Scientist: The target is the bacterial peptidyl-prolyl cis-trans isomerase SlyD: MRELMQNITTDMVVSMKFVMRTHLPDGTVKERPEETIEFIYGVERQPASLENALEHAQPGDKIQVHIPPAEIYGEHDPVLVHEIPKEGLIKNRIKKGEFYRQMKKGSLVSFKVLEIRPDTVVADFNKPMAGIAASMDLEVLKVREASKKEIETAIDAQNKRSIGCG

The starting nanobody, numbered sequentially like the target, is: EVQLVESGGGLVQAGGFLRLSCELRGSTSSLNTTAWFRQAPGKEREFVAGMRSSTIYAEFVKGRFTISRDNAKSTVYLQMSSLKPEDTAIYFCARSTWPLARRDGDFYDYWGRGTQVTVSS

The predicted pose of the binder on its target:
Amino acid sequence: MRELMQNITTDMVVSMKFVMRTHLPDGTVKERPEETIEFIYGVERQPASLENALEHAQPGDKIQVHIPPAEIYGEHDPVLVHEIPKEGLIKNRIKKGEFYRQMKKGSLVSFKVLEIRPDTVVADFNKPMAGIAASMDLEVLKVREASKKEIETAIDAQNKRSIGCG
Amino acid sequence: EVQLVESGGGLVQAGGFLRLSCELRGSTSSLNTTAWFRQAPGKEREFVAGMRSSTIYAEFVKGRFTISRDNAKSTVYLQMSSLKPEDTAIYFCARSTWPLARRDGDFYDYWGRGTQVTVSS
């Protein structure tokens, strides 16, 4: 039986197996168990580094990918780490490493306490996951054309917005 | 502020069923991966089920649970059937804007407070 080699282009369903490693800001690297994913290339969007690495790849290809923090939750920005007064905080409940909220110009903002000082705390206003990077060792398993229904379903799942109640 | 509110937990006999709900409160404008995790006393939190446009399940689910979504209600469900005593845990809903979060709880940035599921023999 002759096998048709499909390469990864827009609207192809890609099946791949991979091992992902999480690179935390403190230098810790956590390796995850191997898993398999299936998605429609170009429709179910992936980090740019992964999409670039997969473009035109074929079943059997083994690829190593690095995904920088900017493609996940962003870099840790040291400008968003600054001291704030303890006044107006719940003084007896302030703990290092915990997240708290503060009213700032009519909006609630979240911060993480990095250090407790006599009259201030060092507050980190970054997103909780800022600075996390990933790396992947992957193998492309299967590439096939997506059906119209599969594409429509995927678009609907991605384009739906959560309607929050403020 | 984004909030996830779980409901639907409770006490049920083995072989029974429950439907857990996870309502999203607040605003998020991006594509979201939603997942259910669970944690039994003295055990690590473990992945149960997740979805974006397709679904994934932990191996122990073995077809007993189904994750689904109602976008009009901003709600994700976990339909649980053929419940066993070992399914007893606090069940957490989690959301991520990163498409590769999948089974990895480190990539989930919004968590609910959890709802207790207790399955008696």
């Amino acid at each position: 039986m002759r096998e048709l080699m499909q390469n990864i282009t827009t609207d192809m369903v890609v099946s791949m197996k991979f091992v992902m490693r999480t690179h935390l800001p403190d230098g810790t690297v956590k390796e995850r168990p191997e898993e398999t994913i299936e998605f429609i290339y170009g429709v179910e969007r992936q980090p740019a580094s992964l999409e670039n690495a997969l473009e035109h790849a074929q079943p059997g290809d083994k690829i190593q990918v690095h995904i920088p923090p900017a493609e996940i939750y962003g870099e840790h920005d040291p400008v968003l780490v600054h001291e704030i007064p303890k006044e107006g905080l719940i003084k007896n409940r302030i703990k290092k490493g915990e997240f708290y909220r503060q009213m700032k110009k009519g909006s609630l903002v979240s911060f993480k306490v990095l250090e407790i000082r006599p009259d201030t705390v060092v507050a980190d206003f970054n997103k909780p996951m800022a600075g996390i990077a990933a790396s992947m060792d992957l193998e492309v398993l299967k590439v096939r054309e997506a059906s119209k229904k599969e594409i429509e379903t995927a678009i609907d799942a991605q384009n739906k917005r959560s309607i929050g109640c403020g | 502020e984004v909030q996830l509110v779980e409901s639907g937990g409770g006490l049920v006999q083995a072989g029974g069923f429950l439907r857990l709900s996870c309502e999203l409160r607040g605003s998020t404008s991006s594509l979201n991966t939603t997942a259910w995790f669970r944690q039994a006393p003295g055990k690590e939190r473990e992945f149960v089920a997740g979805m974006r446009s397709s679904t994934i399940y932990a191996e122990f689910v073995k077809g007993r649970f189904t994750i689904s979504r109602d976008n009009a209600k901003s709600t994700v469900y976990l339909q649980m059937s053929s419940l066993k005593p070992e399914d007893t845990a606090i069940y957490f809903c989690a959301r991520s804007t990163w498409p590769l979060a999948r089974r990895d709880g480190d990539f989930y940035d919004y968590w609910g407070r959890g709802t207790q599921v207790t399955v008696s023999s």

Colleague: All the structures and binding effects here are computed, not measured.

Scientist: P99, in the binder's CDR3, rests against Q46 in a target loop. Is predicted binding diminished in the P99A variant?

Colleague: Yes, greatly. The model finds no reliable placement for the binder. Alanine has neither proline's ring surface nor a polar group to offer Q46, which may explain the loss.

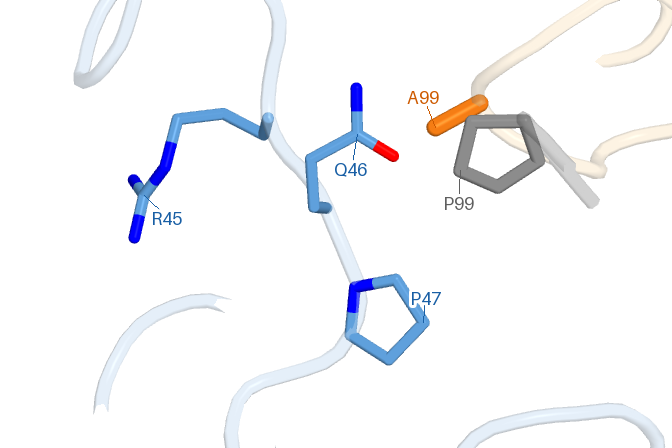
P99A laid onto the earlier design's pose near target R45, Q46 and P47, with the old side chain gray, the new one orange and target residues blue. Each close-up shows one of several predicted models, with close polar atoms joined by dashes; the text goes by what most predictions agree on, which may be fewer bonds.

Scientist: In the starting design, CDR2's R52 hydrogen-bonds to target Q158 and the R45 backbone, while CDR3's W98 contacts target M20, P47 and I72. How would you characterise the predicted binding of R52Q+W98M?

Colleague: Severely impaired, with no dependable pose. Glutamine lacks arginine's reach and charge, and methionine replaces a broad aromatic ring with a flexible chain. Either could be responsible.

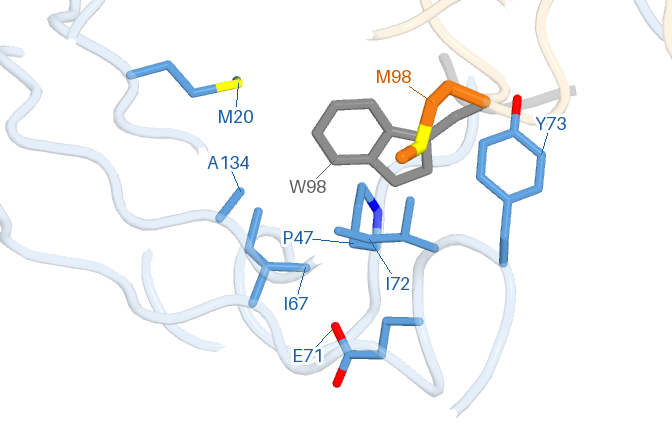
W98M laid onto the earlier design's pose among target M20, P47, I72 and Y73.

Scientist: CDR3's L100 nestles against target M20, P47 and M136. Is L100I expected to bind more strongly or more weakly?

Colleague: Far more weakly, and its position on the target becomes uncertain. Isoleucine is similarly hydrophobic but branches closer to the backbone, so this patch probably selects for shape as well.

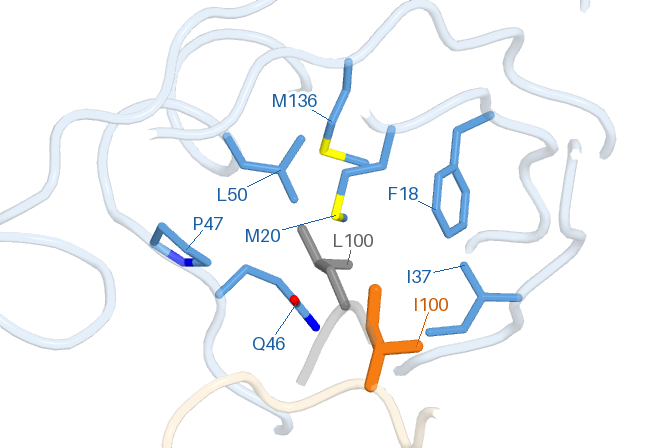
L100I with target F18, M20, P47, L50 and M136.

Scientist: CDR1's G26 has no lasting target contact, and CDR3's S96 hydrogen-bonds to Y73 on a target helix. Does G26N+S96Y improve complementarity?

Colleague: No, predicted binding worsens sharply and no convincing complex emerges. Tyrosine may be too large to put a hydroxyl where serine does, though losing glycine's flexibility could also matter.

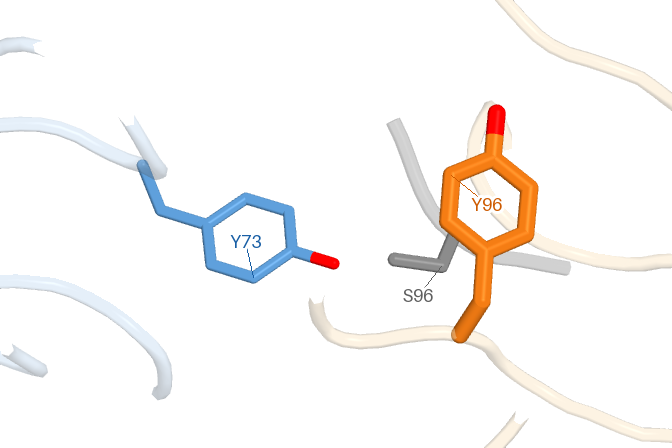
S96Y beside target Y73.

Scientist: Take S96I alone, replacing that same partner of target Y73. Is predicted binding diminished?

Colleague: Yes, heavily, again without a trustworthy pose. Here position 96 is isolated. Isoleucine adds bulk and has no hydroxyl, which suggests that a small polar side chain suits the space beside Y73.

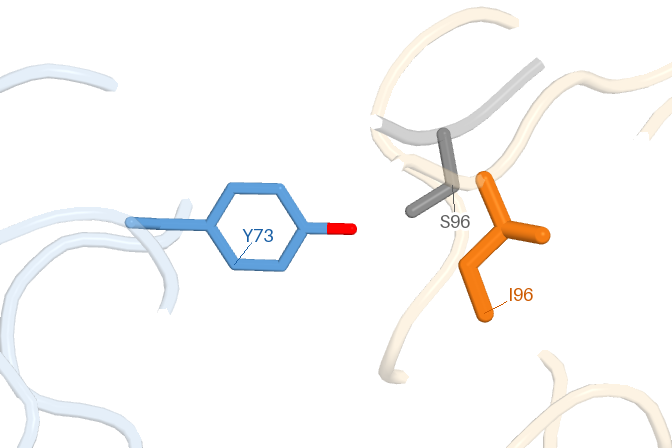
S96I beside target Y73.

Scientist: CDR2's S54 only grazes target E38 and E44, and CDR3's A101 makes no consistent contact. What is the predicted outcome of S54R+A101G?

Colleague: Improved binding, making this the best design so far. R54 lies along target E38, hydrogen-bonds to its backbone and forms salt bridges with E38 and E44. G101 brushes target F18, M20 and E35. The binder shifts, so W98 leaves target M20, and the binder's R102 loses its salt bridge to target E35 and its hydrogen bond to the T36 backbone. A long cation reaching an acidic patch plausibly outweighs those losses, but glycine may contribute too. Both replacements carry forward.

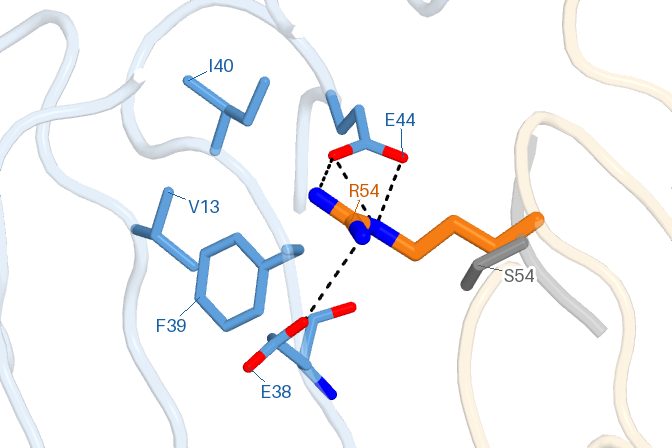
S54R with target E38, F39, I40 and E44.

Scientist: The binder's W98 now sits against target P47, I67, I72 and Y73, with G101 lightly touching F18, M20 and E35. Stronger or weaker for W98I+G101P?

Colleague: Much weaker in the prediction, with no credible docking. Isoleucine may cover that hydrophobic surface less well than an aromatic ring, or proline may force an unsuitable bend in CDR3. This variant cannot separate the two.

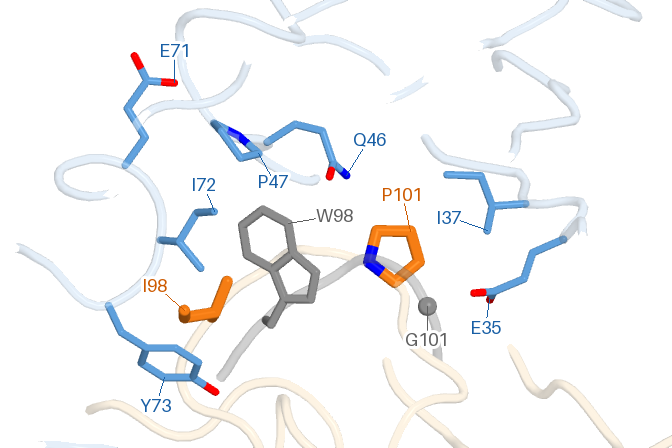
W98I+G101P near target E35, I37, P47, I72 and Y73.

Scientist: Does W98F, replacing the same tryptophan against target P47, I67, I72 and Y73, improve complementarity?

Colleague: Yes, modelled binding improves, and this becomes the best design so far. F98 keeps those contacts and adds target M20, while the binder's F107 gains target I72. The smaller ring probably preserves a flat hydrophobic face while letting CDR3 settle more snugly.

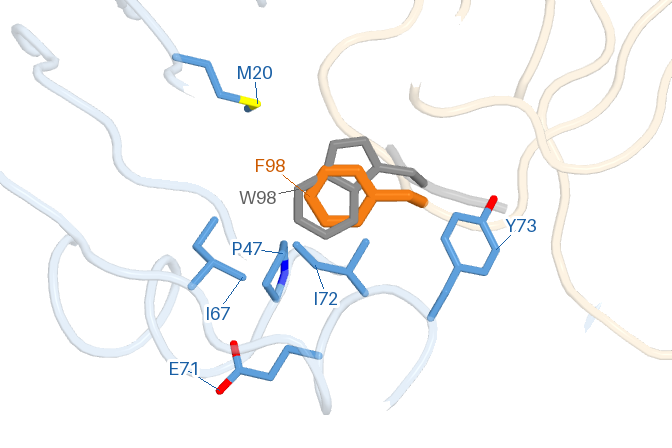
W98F among target M20, P47, I67, I72 and Y73.

Scientist: CDR1's L31 leans on target Q158 and R161. CDR3's D104 lies against target R32 and forms a salt bridge with it. Is predicted binding diminished in L31P+D104N?

Colleague: No, it is enhanced, and both replacements join the best design so far. P31 has no regular target contact. N104 gives up the salt bridge but stays against R32 and hydrogen-bonds to target T22. A neutral amide may suit that spot, or proline may steady CDR1, so neither gets sole credit.

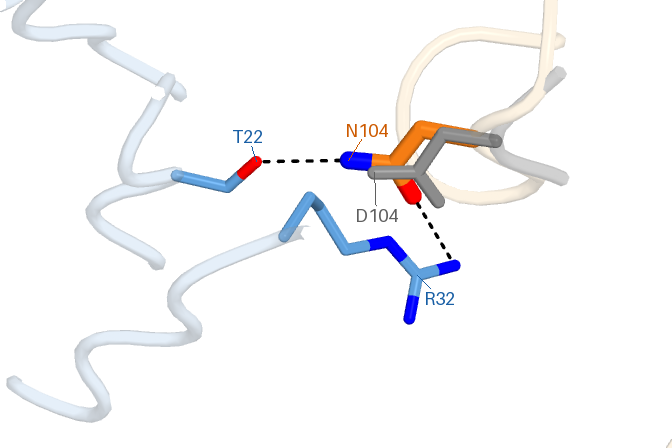
D104N with target T22 and R32.

Scientist: The binder's P99 now contacts both Q46 and P47 on the target. Characterise the predicted binding of P99S.

Colleague: Essentially unchanged, so proline stays. S99 hydrogen-bonds to Q46, perhaps making up for the lost ring contacts as alanine could not. However, alanine was tried in the starting design, and the intervening replacements may also make this position more forgiving.

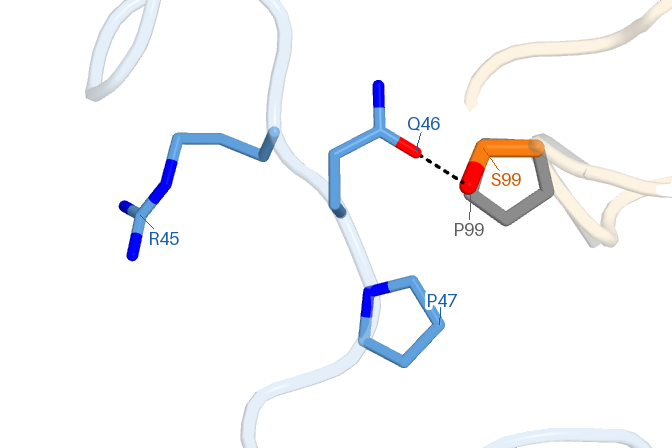
P99S near target R45, Q46 and P47.

Scientist: CDR2's I56 makes no persistent contact with the target. Which word fits I56T's expected binding, stronger or weaker?

Colleague: Neither; it is about equal, and I56 is retained. T56 also stays clear of the target, which probably explains the tolerance. Elsewhere, the binder's D106 picks up target T22 and F107 picks up target A134, without evident benefit.

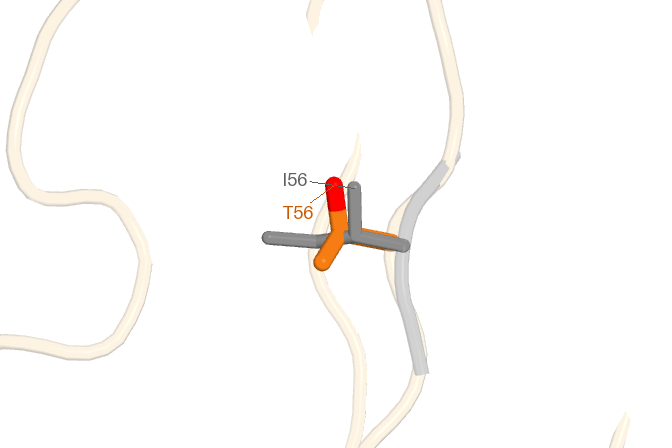
I56T, with no target residue close enough to be drawn.

Scientist: In CDR1, P31 is off the target and N32 just brushes target I163. Does P31E+N32V improve complementarity?

Colleague: No, computed binding is about the same, and neither replacement is kept. E31 rests against target R161, V32 grazes it, and the binder's framework R69 gains a hydrogen bond to the target's A157 backbone. Glutamate beside arginine looks attractive, but no salt bridge appears, and these peripheral contacts seem to add little.

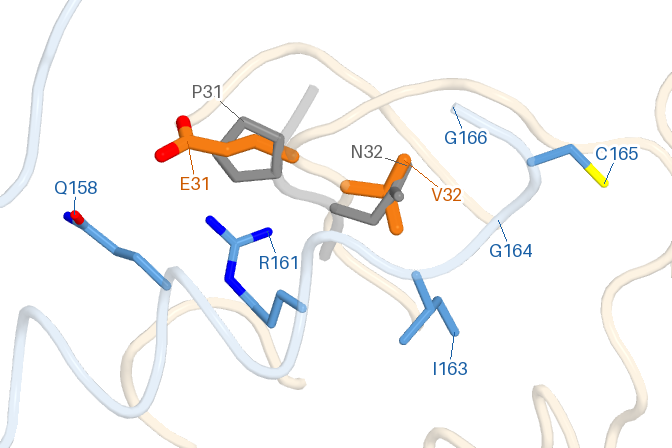
P31E+N32V near target Q158, R161 and I163.

Scientist: Neither S27 nor S30 in CDR1 holds a contact with the target. Is predicted binding diminished in S27E+S30A?

Colleague: No, it is roughly level, so the serines remain. E27 skims target C165 and A30 skims target R161. Such glancing contacts near the end of the target chain probably bury too little surface to matter.

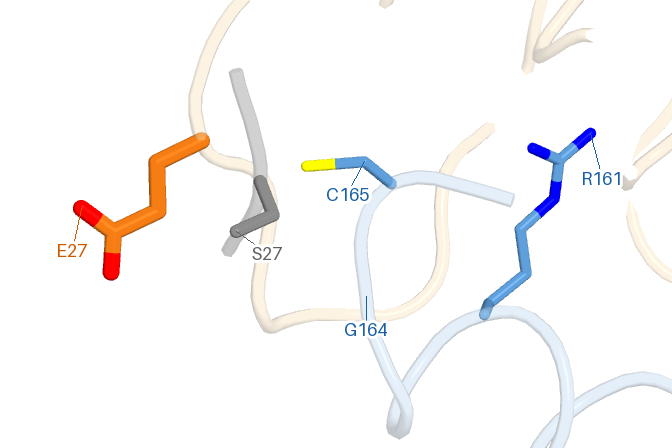
S27E near target R161, G164 and C165.

Scientist: CDR1's S27 remains free of the target, while CDR3's Y108 lightly touches target M129. What is the predicted outcome of S27G+Y108E?

Colleague: Greatly impaired binding, so both are discarded. The binder adopts a different pose, with G27 grazing target A70 and E108 making a backbone hydrogen bond to target Y73. Losing so faint a contact hardly explains the drop. Tyrosine might support CDR3's shape, or glycine might loosen CDR1.

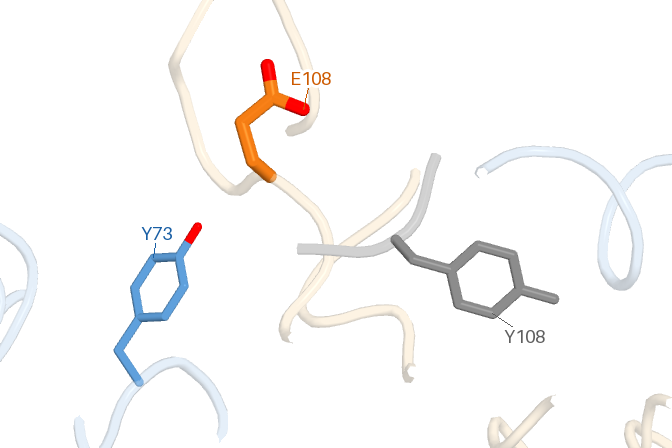
Y108E near target Y73, with the old binder laid onto the new pose.

Scientist: Consider again the binder's P31, with no steady partner, and N32, at the edge of target I163. Is P31I+N32S predicted to be stronger or weaker?

Colleague: Neither, so the best design so far stands. I31 reaches target Q158, while S32 has no stable contact. With proline, glutamate and isoleucine giving similar results in these combinations, position 31 appears permissive.

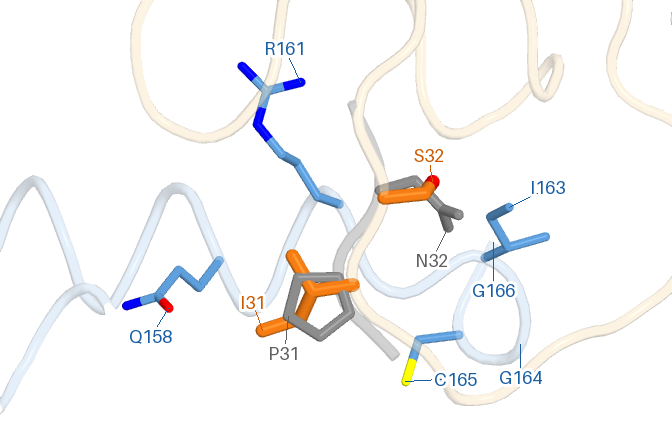
P31I+N32S near target Q158, R161 and I163.

Scientist: Which design comes out best overall?

Colleague: The one carrying L31P+S54R+W98F+A101G+D104N. It is predicted to bind far better than the starting nanobody, with a confidently modelled interface. Its sequence is: EVQLVESGGGLVQAGGFLRLSCELRGSTSSPNTTAWFRQAPGKEREFVAGMRSRTIYAEFVKGRFTISRDNAKSTVYLQMSSLKPEDTAIYFCARSTFPLGRRNGDFYDYWGRGTQVTVSS

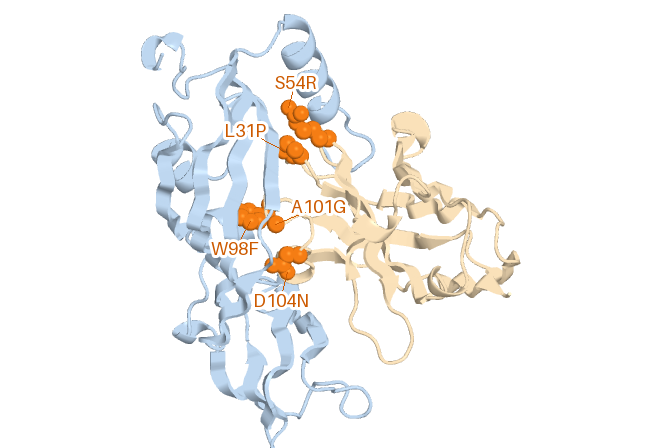
The whole final complex, with the target pale blue, the binder pale orange and side chains that differ from the start shown as orange spheres.

Scientist: What does this target want from a binder?

Colleague: The predictions favor a closely fitted hydrophobic core from CDR3. Phenylalanine at 98 covers target P47, I67 and I72, leucine at 100 meets M20, P47, L50 and M136, and F107 rests on M20, T22 and I72. Beside target Y73, they favor a small hydrogen-bonding serine at 96, accompanied by backbone bonds from the binder's T97 and F107. Position 99 accepts proline or, in the improved design, serine against target Q46.

Around that core, they favor matching polar groups: the binder's R54 at target E38 and E44, and N104 at target T22, although each arrived with a second replacement. The modelled interface also pairs the binder's S53 with target E44, R103 with E35 and D106 with K30, while framework L24, R69 and V76 meet target I163. None of those binder residues was varied.

The predictions argue against isoleucine at 96 or 100 and alanine at 99, at least in the starting design. Tyrosine at 96, nonaromatic residues at 98, glutamine at 52, proline at 101 and glutamate at 108 are also suspect, though each was tried only in a pair. Extra contacts from CDR1 to the target's chain end bring no clear predicted gain.